Researcher: The target is an NlpE-like protein: MSKLKIGSLLLFLFLGLNHGFSQTYKFKTTGLSVSVKEGKGKFGDWSELKPVSILVNLDTNKNRIVIYSEVIQLFEIIESLPVEESTTDLVYPFVCKDNNGEDCTLSFITRKKQDNRKQLYVKYEDRVFAYNIVNFE

The starting binder is a nanobody: QVQLVESGGGLVQAGGSLRLSCAASGSNSDIPIQGWYRQAPGKERELVAAIVSDGSSPYYADSVKGRFTISRDNAKNTVYLQMNSLKPEDTAVYYCAAVSFTRGPNYWGQGTQVTVSS

In silico complex, binder last:
Amino acid sequence: MSKLKIGSLLLFLFLGLNHGFSQTYKFKTTGLSVSVKEGKGKFGDWSELKPVSILVNLDTNKNRIVIYSEVIQLFEIIESLPVEESTTDLVYPFVCKDNNGEDCTLSFITRKKQDNRKQLYVKYEDRVFAYNIVNFE
Amino acid sequence: QVQLVESGGGLVQAGGSLRLSCAASGSNSDIPIQGWYRQAPGKERELVAAIVSDGSSPYYADSVKGRFTISRDNAKNTVYLQMNSLKPEDTAVYYCAAVSFTRGPNYWGQGTQVTVSS
Repeated sequence: MSKLKIGSLLLFLFLGLNHGFSQTYKFKTTGLSVSVKEGKGKFGDWSELKPVSILVNLDTNKNRIVIYSEVIQLFEIIESLPVEESTTDLVYPFVCKDNNGEDCTLSFITRKKQDNRKQLYVKYEDRVFAYNIVNFE
Repeated sequence: QVQLVESGGGLVQAGGSLRLSCAASGSNSDIPIQGWYRQAPGKERELVAAIVSDGSSPYYADSVKGRFTISRDNAKNTVYLQMNSLKPEDTAVYYCAAVSFTRGPNYWGQGTQVTVSS
């Protein structure tokens, strides 16, 4: 059983999609907020939540995530990290390189104590983009 | 690096069809995503359609679904946009774009004018 099999099964349960590994998963964003790292190495206050409606496509078989914003954002998945679960959150983290060659981590999050609402964090060394998302078909 | 050349634009009556072509050339031809954008006068540029290199699950904007088809000919390193049932609101300059993993800015063609008369 490959290392991806366990992660893929949990992602299937998280996303509510049909049985199968390495499938394409689609989401629609509903909002975006940004936090920027401050001089002490801490991320600052979140920006005002901006309504955005953008398609996000995750393909674990082809190791890519695409955000179909006005300028297409393409992420190569370098490594699928172990699923992180706590009493409040379920997190699927992906180590990525974006289409400018910058290292980042994309995390698909379920907020278990907030009616299982879903988010996508795109985290760079000095900035984080937090998208609110919903499943999309 | 990568050069994109669009062709196939022109004047067409409403209800008609056009096929746009985007030929890619350059030293690195591994381009995982190509797309078509359009910009009408006084409006912001919008993504119309995009295709990944393996041809799976092409993307279409809601305004063109069912009327436009994006496809790729890997032997010619060319991406096509077949535009059917054209409407005056499709009038715009259409730009081909490419997104690559090889580190660099997105690449844009010079654009091709599509004018749909009523």

Where do they meet?

Modeller: On a set of target strands and neighbouring loops. With each chain numbered sequentially, not by an antibody scheme, binder Pro32, Ile33, Leu47 and Val99 cover a hydrophobic patch of target Val66, Ile72 and Leu74. The binder's CDR2 loop meets target Tyr68, Lys62 and Arg64, while CDR3 reaches target Glu76, Asn99 and Asn100. All structures and outcomes here are computed predictions, not measurements.

Researcher: Is F101I/R103D likely to hurt the interaction?

Modeller: Yes, it is predicted to, so the starting design remains the baseline. In CDR3, Phe101 rests against target Leu74 and Glu76, and Arg103 against target Asn100. The mutant has no reliable placement, so its contacts cannot show which mutation is responsible.

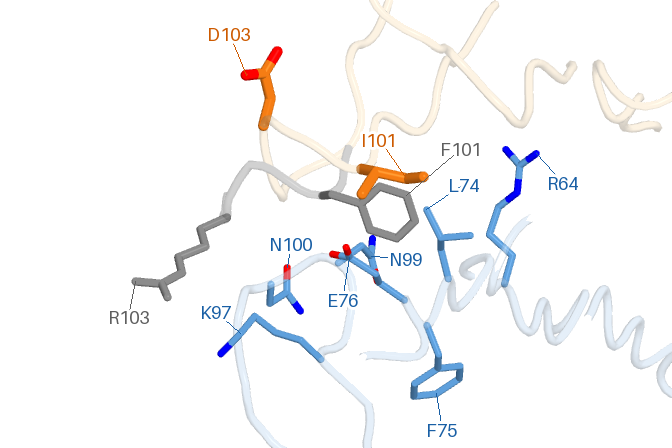
F101I/R103D near target Leu74, Glu76 and Asn100, with old side chains gray, new ones orange and target residues blue. The close-ups each come from a single predicted structure, whose polar contacts are dashed; a bond that most other predictions lack is treated as absent in the text.

Researcher: What happens to binding with T102R?

Modeller: Predicted binding improves greatly, making this the baseline. Thr102 in CDR3 has no steady partner, whereas arginine forms a salt bridge with target Glu76 and lies against target Lys97 and Gly101. Binder Arg103 and Gly104 also gain backbone hydrogen bonds to target Asn99, suggesting that the long, positive side chain helps anchor the loop.

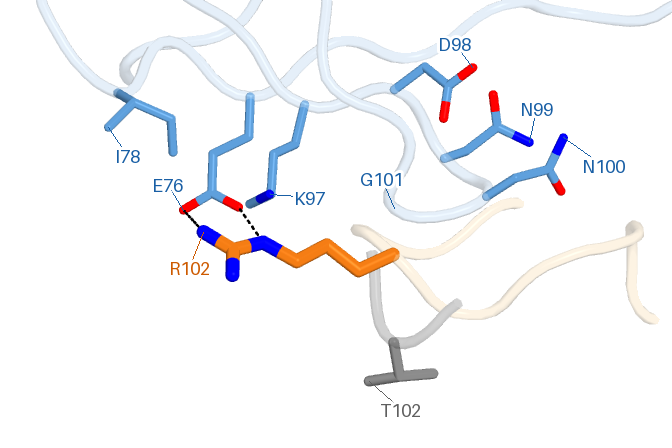
T102R near target Glu76, Lys97, Asn99 and Gly101.

Researcher: With V52Q, would the complex be more or less stable?

Modeller: More stable in the prediction, and the mutation is kept. Valine in CDR2 only leans on target Arg64, while glutamine hydrogen-bonds to both Arg64 and Lys62. Its neutral amide probably suits these positive donors. Nearby, binder Ser56 gains a hydrogen bond to target Lys62, and binder Asp54 loses its salt bridge to target Arg64 but escapes the like charge of target Asp59.

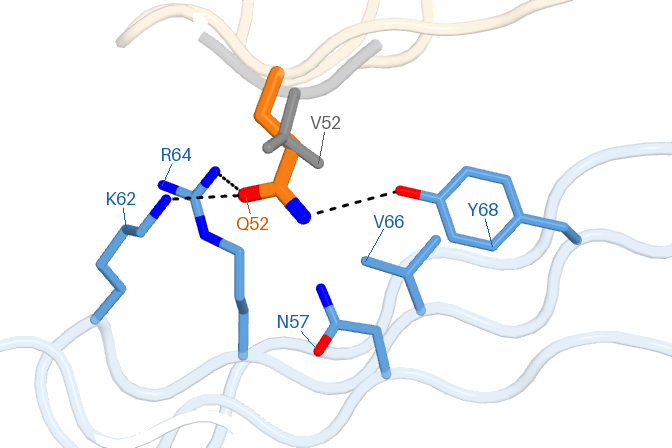
V52Q near target Lys62 and Arg64.

Researcher: Is predicted binding lower or higher after Y59K?

Modeller: Much lower, so Tyr59 stays. This CDR2 ring sits against target Leu55 and Tyr68. The mutant cannot be placed with confidence, but a flexible, charged lysine is plausibly a poor substitute on that largely nonpolar surface.

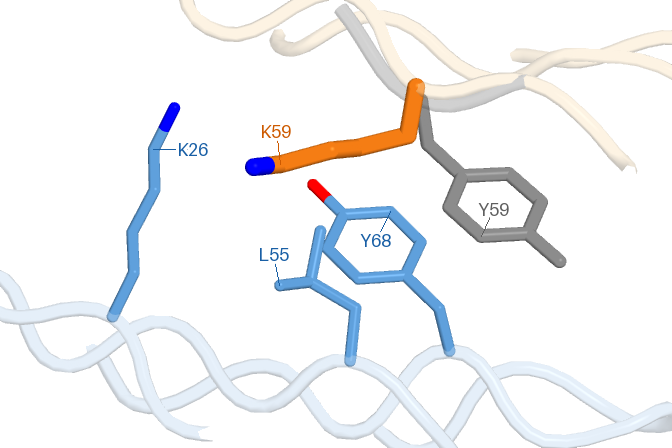
Y59K laid onto the earlier design's pose, near target Leu55 and Tyr68.

Researcher: How does S56E rank against the baseline?

Modeller: They are predicted to be equivalent, and the baseline stands. Ser56 in CDR2 hydrogen-bonds to target Lys62, whereas glutamate only grazes it. An opposite charge nearby does not guarantee a salt bridge.

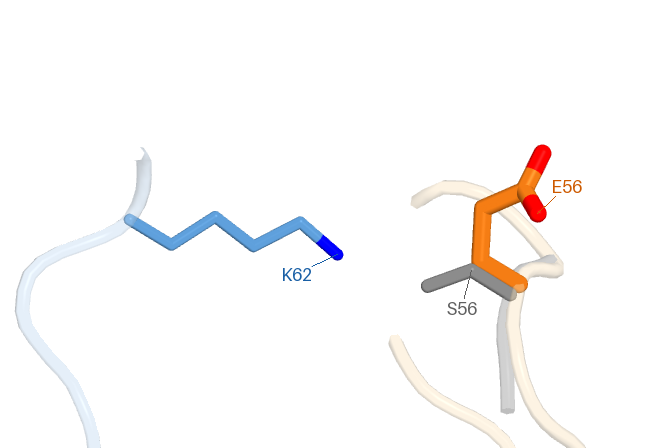
S56E near target Lys62.

Researcher: Is S56G likely to hurt?

Modeller: No, predicted binding stays about the same, and serine is retained. Glycine makes no steady contact, and binder Gln52 loses its hydrogen bond to target Lys62. However, binder Asp54 gains a backbone hydrogen bond with that lysine and a salt bridge to target Arg64, which may compensate.

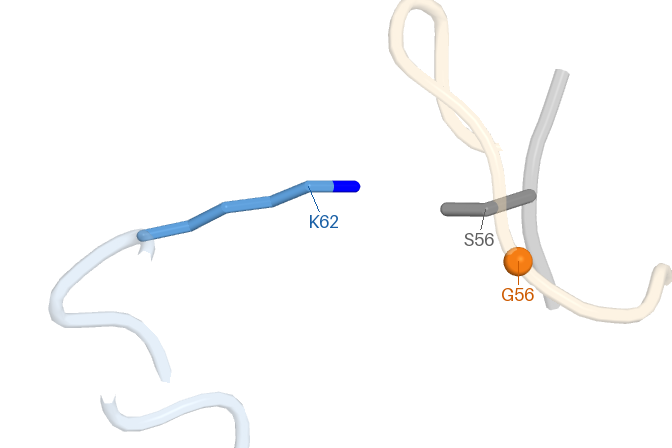
S56G near target Lys62.

Researcher: What happens if we go with F101A/R103G?

Modeller: Modelled binding improves, and both mutations join the baseline. Binder Phe101 lies against target Arg64, Leu74 and Glu76, while alanine merely brushes Leu74 and Asn99. Binder Gly103 keeps the backbone hydrogen bond to target Asn99, and binder Val99 and Arg102 lose some packing. These contacts don't explain the gain. Smaller side chains may let CDR3 settle more easily, but neither mutation can be credited alone.

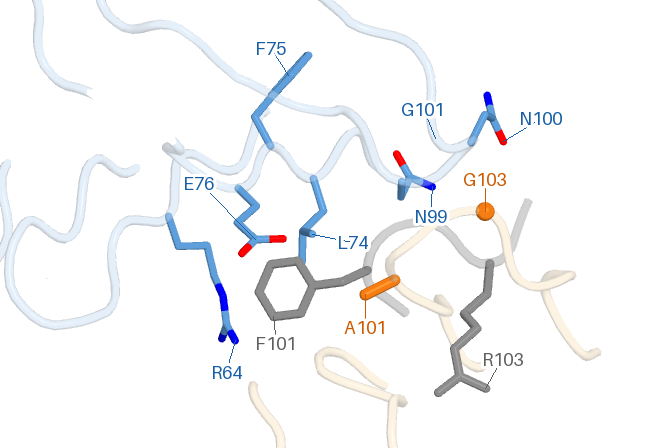
F101A/R103G near target Arg64, Leu74, Glu76 and Asn99.

Researcher: Would R102S/G103T make the complex more or less stable?

Modeller: Less stable, by prediction, so neither is kept. Binder Ser102 gives up the salt bridge to target Glu76 and hardly reaches Asn99. Binder Thr103 rests on target Gly101 but lacks the backbone bond to Asn99. Either loss could matter.

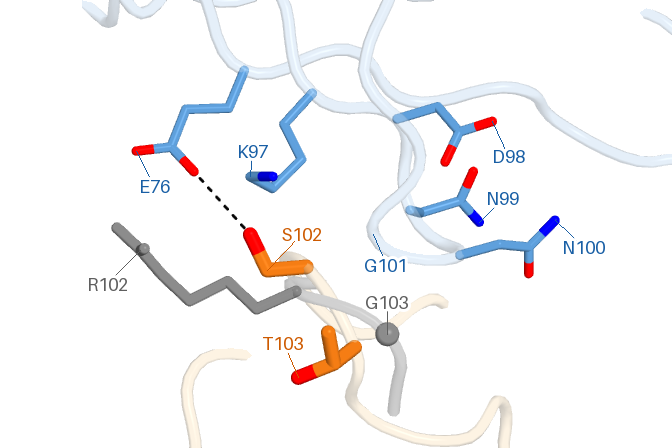
R102S/G103T near target Glu76, Asn99 and Gly101.

Researcher: Is binding lower or higher after D54E/R102H?

Modeller: It is predicted to be lower, and the baseline holds. In CDR2, the longer Glu54 loses aspartate's salt bridge to target Lys62, and binder Gln52 and Ser56 also lose their bonds to that lysine, though Gln52 gains one to target Tyr68. In CDR3, His102 touches and hydrogen-bonds to target Glu76 in place of the salt bridge. Two charge pairs go at once, so their effects are entangled.

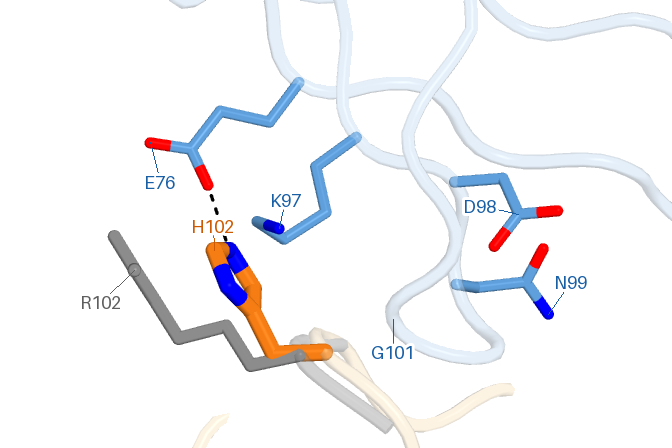
R102H near target Glu76 and Asn99.

Researcher: Which binds more strongly, G55T or the baseline?

Modeller: The baseline is expected to, so Gly55 stays. Neither residue at this CDR2 position steadily touches the target, and binder Gln52 gains a hydrogen bond to target Tyr68, so contacts don't explain the drop. Glycine may permit a turn that branched threonine strains.

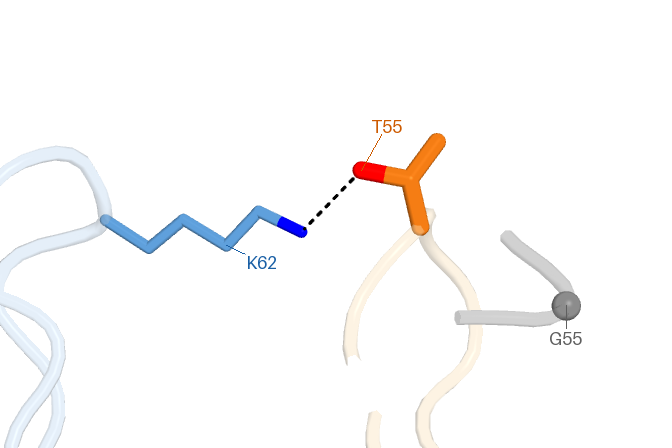
G55T near target Lys62, with the old binder laid onto the new pose.

Researcher: Is N106R likely to hurt the interaction?

Modeller: No, the prediction is about the same, and the mutation is left out. Asn106 in CDR3 skims target Asn99, whereas arginine hydrogen-bonds to the backbone of target Ile72. Binder Lys65 also comes near target Lys28, and that repulsion might offset the new bond.

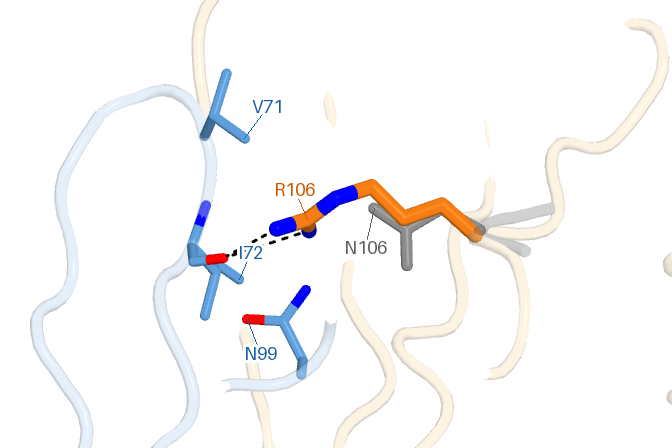
N106R near target Val71, Ile72 and Asn99.

Researcher: What happens to binding with Q52W?

Modeller: Predicted binding gets much weaker, so glutamine stays. Tryptophan lies against target Lys62, Arg64 and Val66, but glutamine's hydrogen bonds vanish, as does the one from binder Ser56 to target Lys62. Covering charged groups with a bulky ring seems a poor exchange for bonding to them.

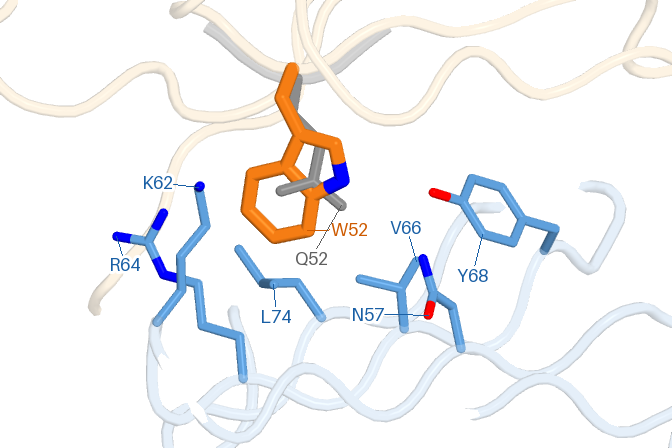
Q52W near target Lys62, Arg64 and Val66.

Researcher: If A50D went in, would the complex be more or less stable?

Modeller: Far less stable in the prediction, so it is dropped. Ala50 in CDR2 sits against target Tyr68. No dependable pose emerges for the mutant, but aspartate probably forces a charge into a snug, nonpolar spot.

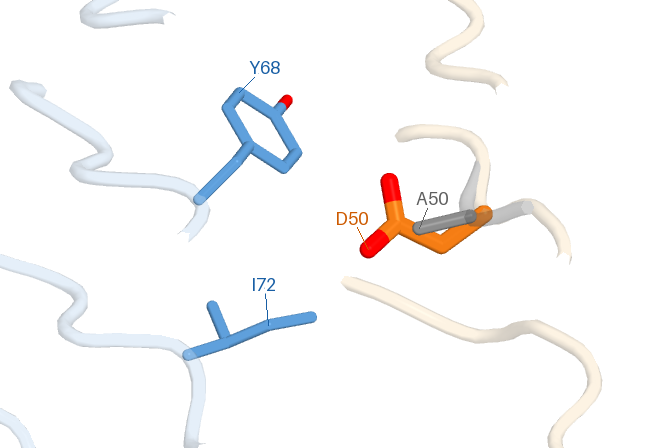
A50D near target Tyr68 and Ile72.

Researcher: Is modelled binding lower or higher after G103L/G104R?

Modeller: Lower, and both CDR3 glycines stay. Leu103 touches target Asn100 and Gly101 but loses the backbone hydrogen bond to Asn99. Binder Arg104, like glycine, only brushes that asparagine. The lost bond is a plausible cause, though neither mutation is isolated.

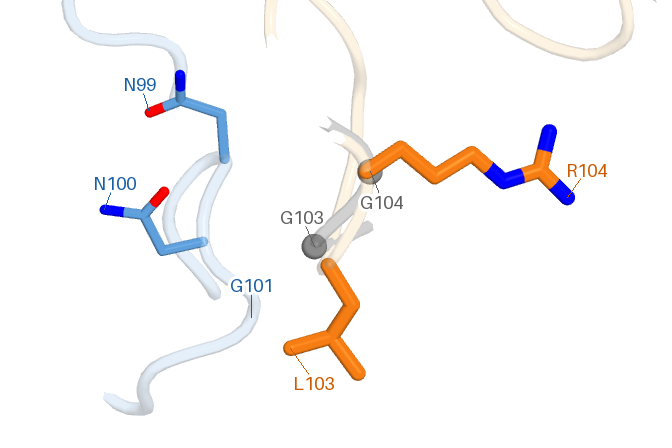
G103L/G104R near target Asn99, Asn100 and Gly101.

Researcher: How does Q52R rank against the baseline?

Modeller: The baseline is predicted to bind far more strongly and is retained. The mutant's placement is uncertain, but arginine would replace a hydrogen-bond acceptor with a positive charge beside target Lys62 and Arg64, which probably repel it.

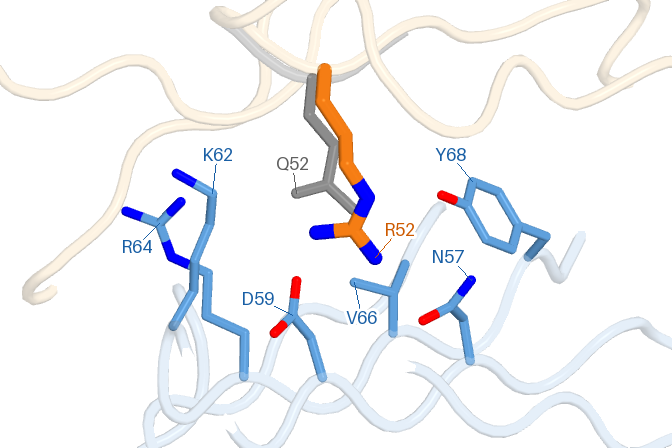
Q52R near target Asp59, Lys62 and Arg64.

Researcher: Would P32Q/S100R hurt the interaction?

Modeller: No, it is expected to stay about the same, leaving the baseline in place. In CDR1, Gln32 keeps proline's contact with target Leu74 and adds a hydrogen bond to Arg64. In CDR3, Arg100 grazes target Asn99, as serine does, and also Leu74. Binder Gly104 regains its backbone bond to target Asn99, yet the extra contacts bring no clear benefit.

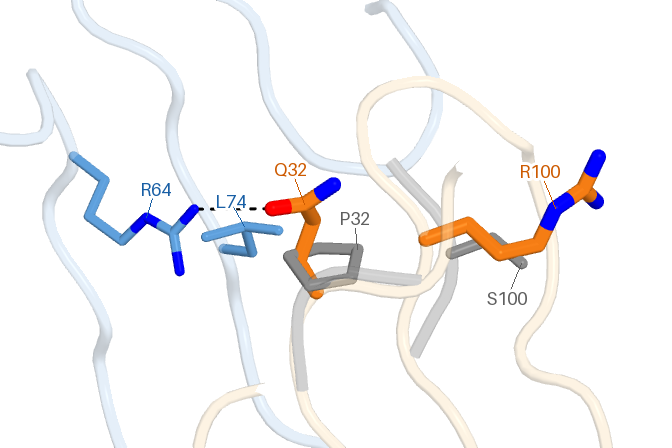
P32Q/S100R near target Arg64 and Leu74.

Researcher: What happens if we go with A101Q?

Modeller: Predicted binding is roughly unchanged, so alanine stays. Glutamine rests on target Leu74, which alanine scarcely reaches, suggesting that packing from this CDR3 position adds little.

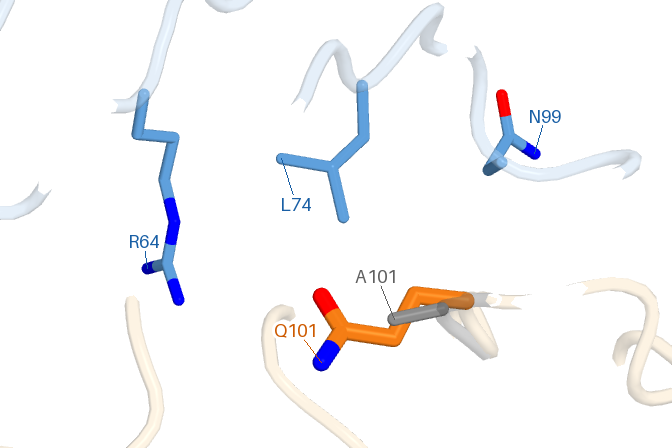
A101Q near target Arg64, Leu74 and Asn99.

Researcher: Would R102H/G104S make the complex more or less stable?

Modeller: About equally stable as modelled, and the baseline stands. Binder His102 trades the salt bridge for a hydrogen bond to target Glu76 and adds a backbone bond to Asn99, which binder Ser104, like glycine, only skims. Histidine can evidently serve here. That casts suspicion on D54E in the earlier pair, without isolating it.

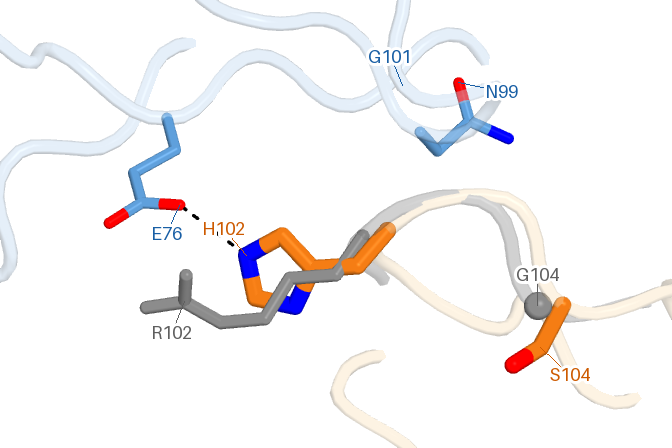
R102H/G104S near target Glu76, Asn99 and Gly101.

Researcher: Which design is best overall?

Modeller: The one carrying V52Q/F101A/T102R/R103G. It is predicted to bind far better than the start, with moderate confidence in its interface. Its sequence is: QVQLVESGGGLVQAGGSLRLSCAASGSNSDIPIQGWYRQAPGKERELVAAIQSDGSSPYYADSVKGRFTISRDNAKNTVYLQMNSLKPEDTAVYYCAAVSARGGPNYWGQGTQVTVSS

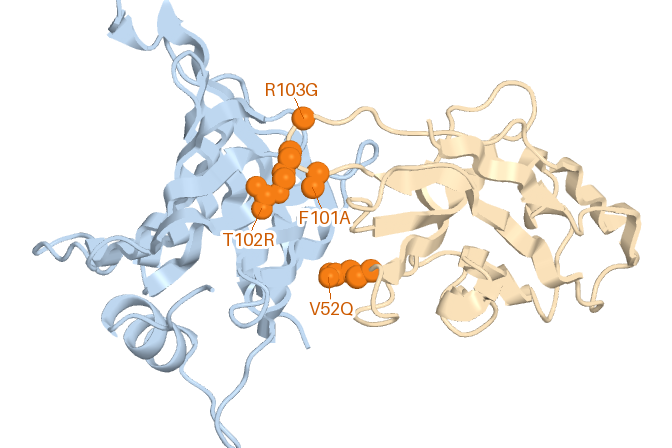
The whole final complex, with the target pale blue, the binder pale orange and side chains that differ from the start as orange spheres.

Researcher: What does this target want from a binder?

Modeller: The predictions favor a nonpolar core, with binder Pro32, Ile33, Leu47 and Val99 over target Val66, Ile72 and Leu74, and the binder's small Ala50 and aromatic Tyr59 against target Tyr68. Around it, they favor matched polar partners: a neutral acceptor at binder position 52 for target Lys62 and Arg64, binder Asp54 for that lysine, and arginine, or perhaps histidine, at binder 102 for target Glu76. In CDR3, they favor the small Ala101 and Gly103 together, with the backbone bonded to target Asn99.

Binder positions 32, 56, 100 and 106 appear tolerant. The predictions argue against charge at binder 50 or 59, a bulky ring or positive charge at 52, threonine in place of Gly55, and CDR3 changes that give up the bonds to target Glu76 or Asn99.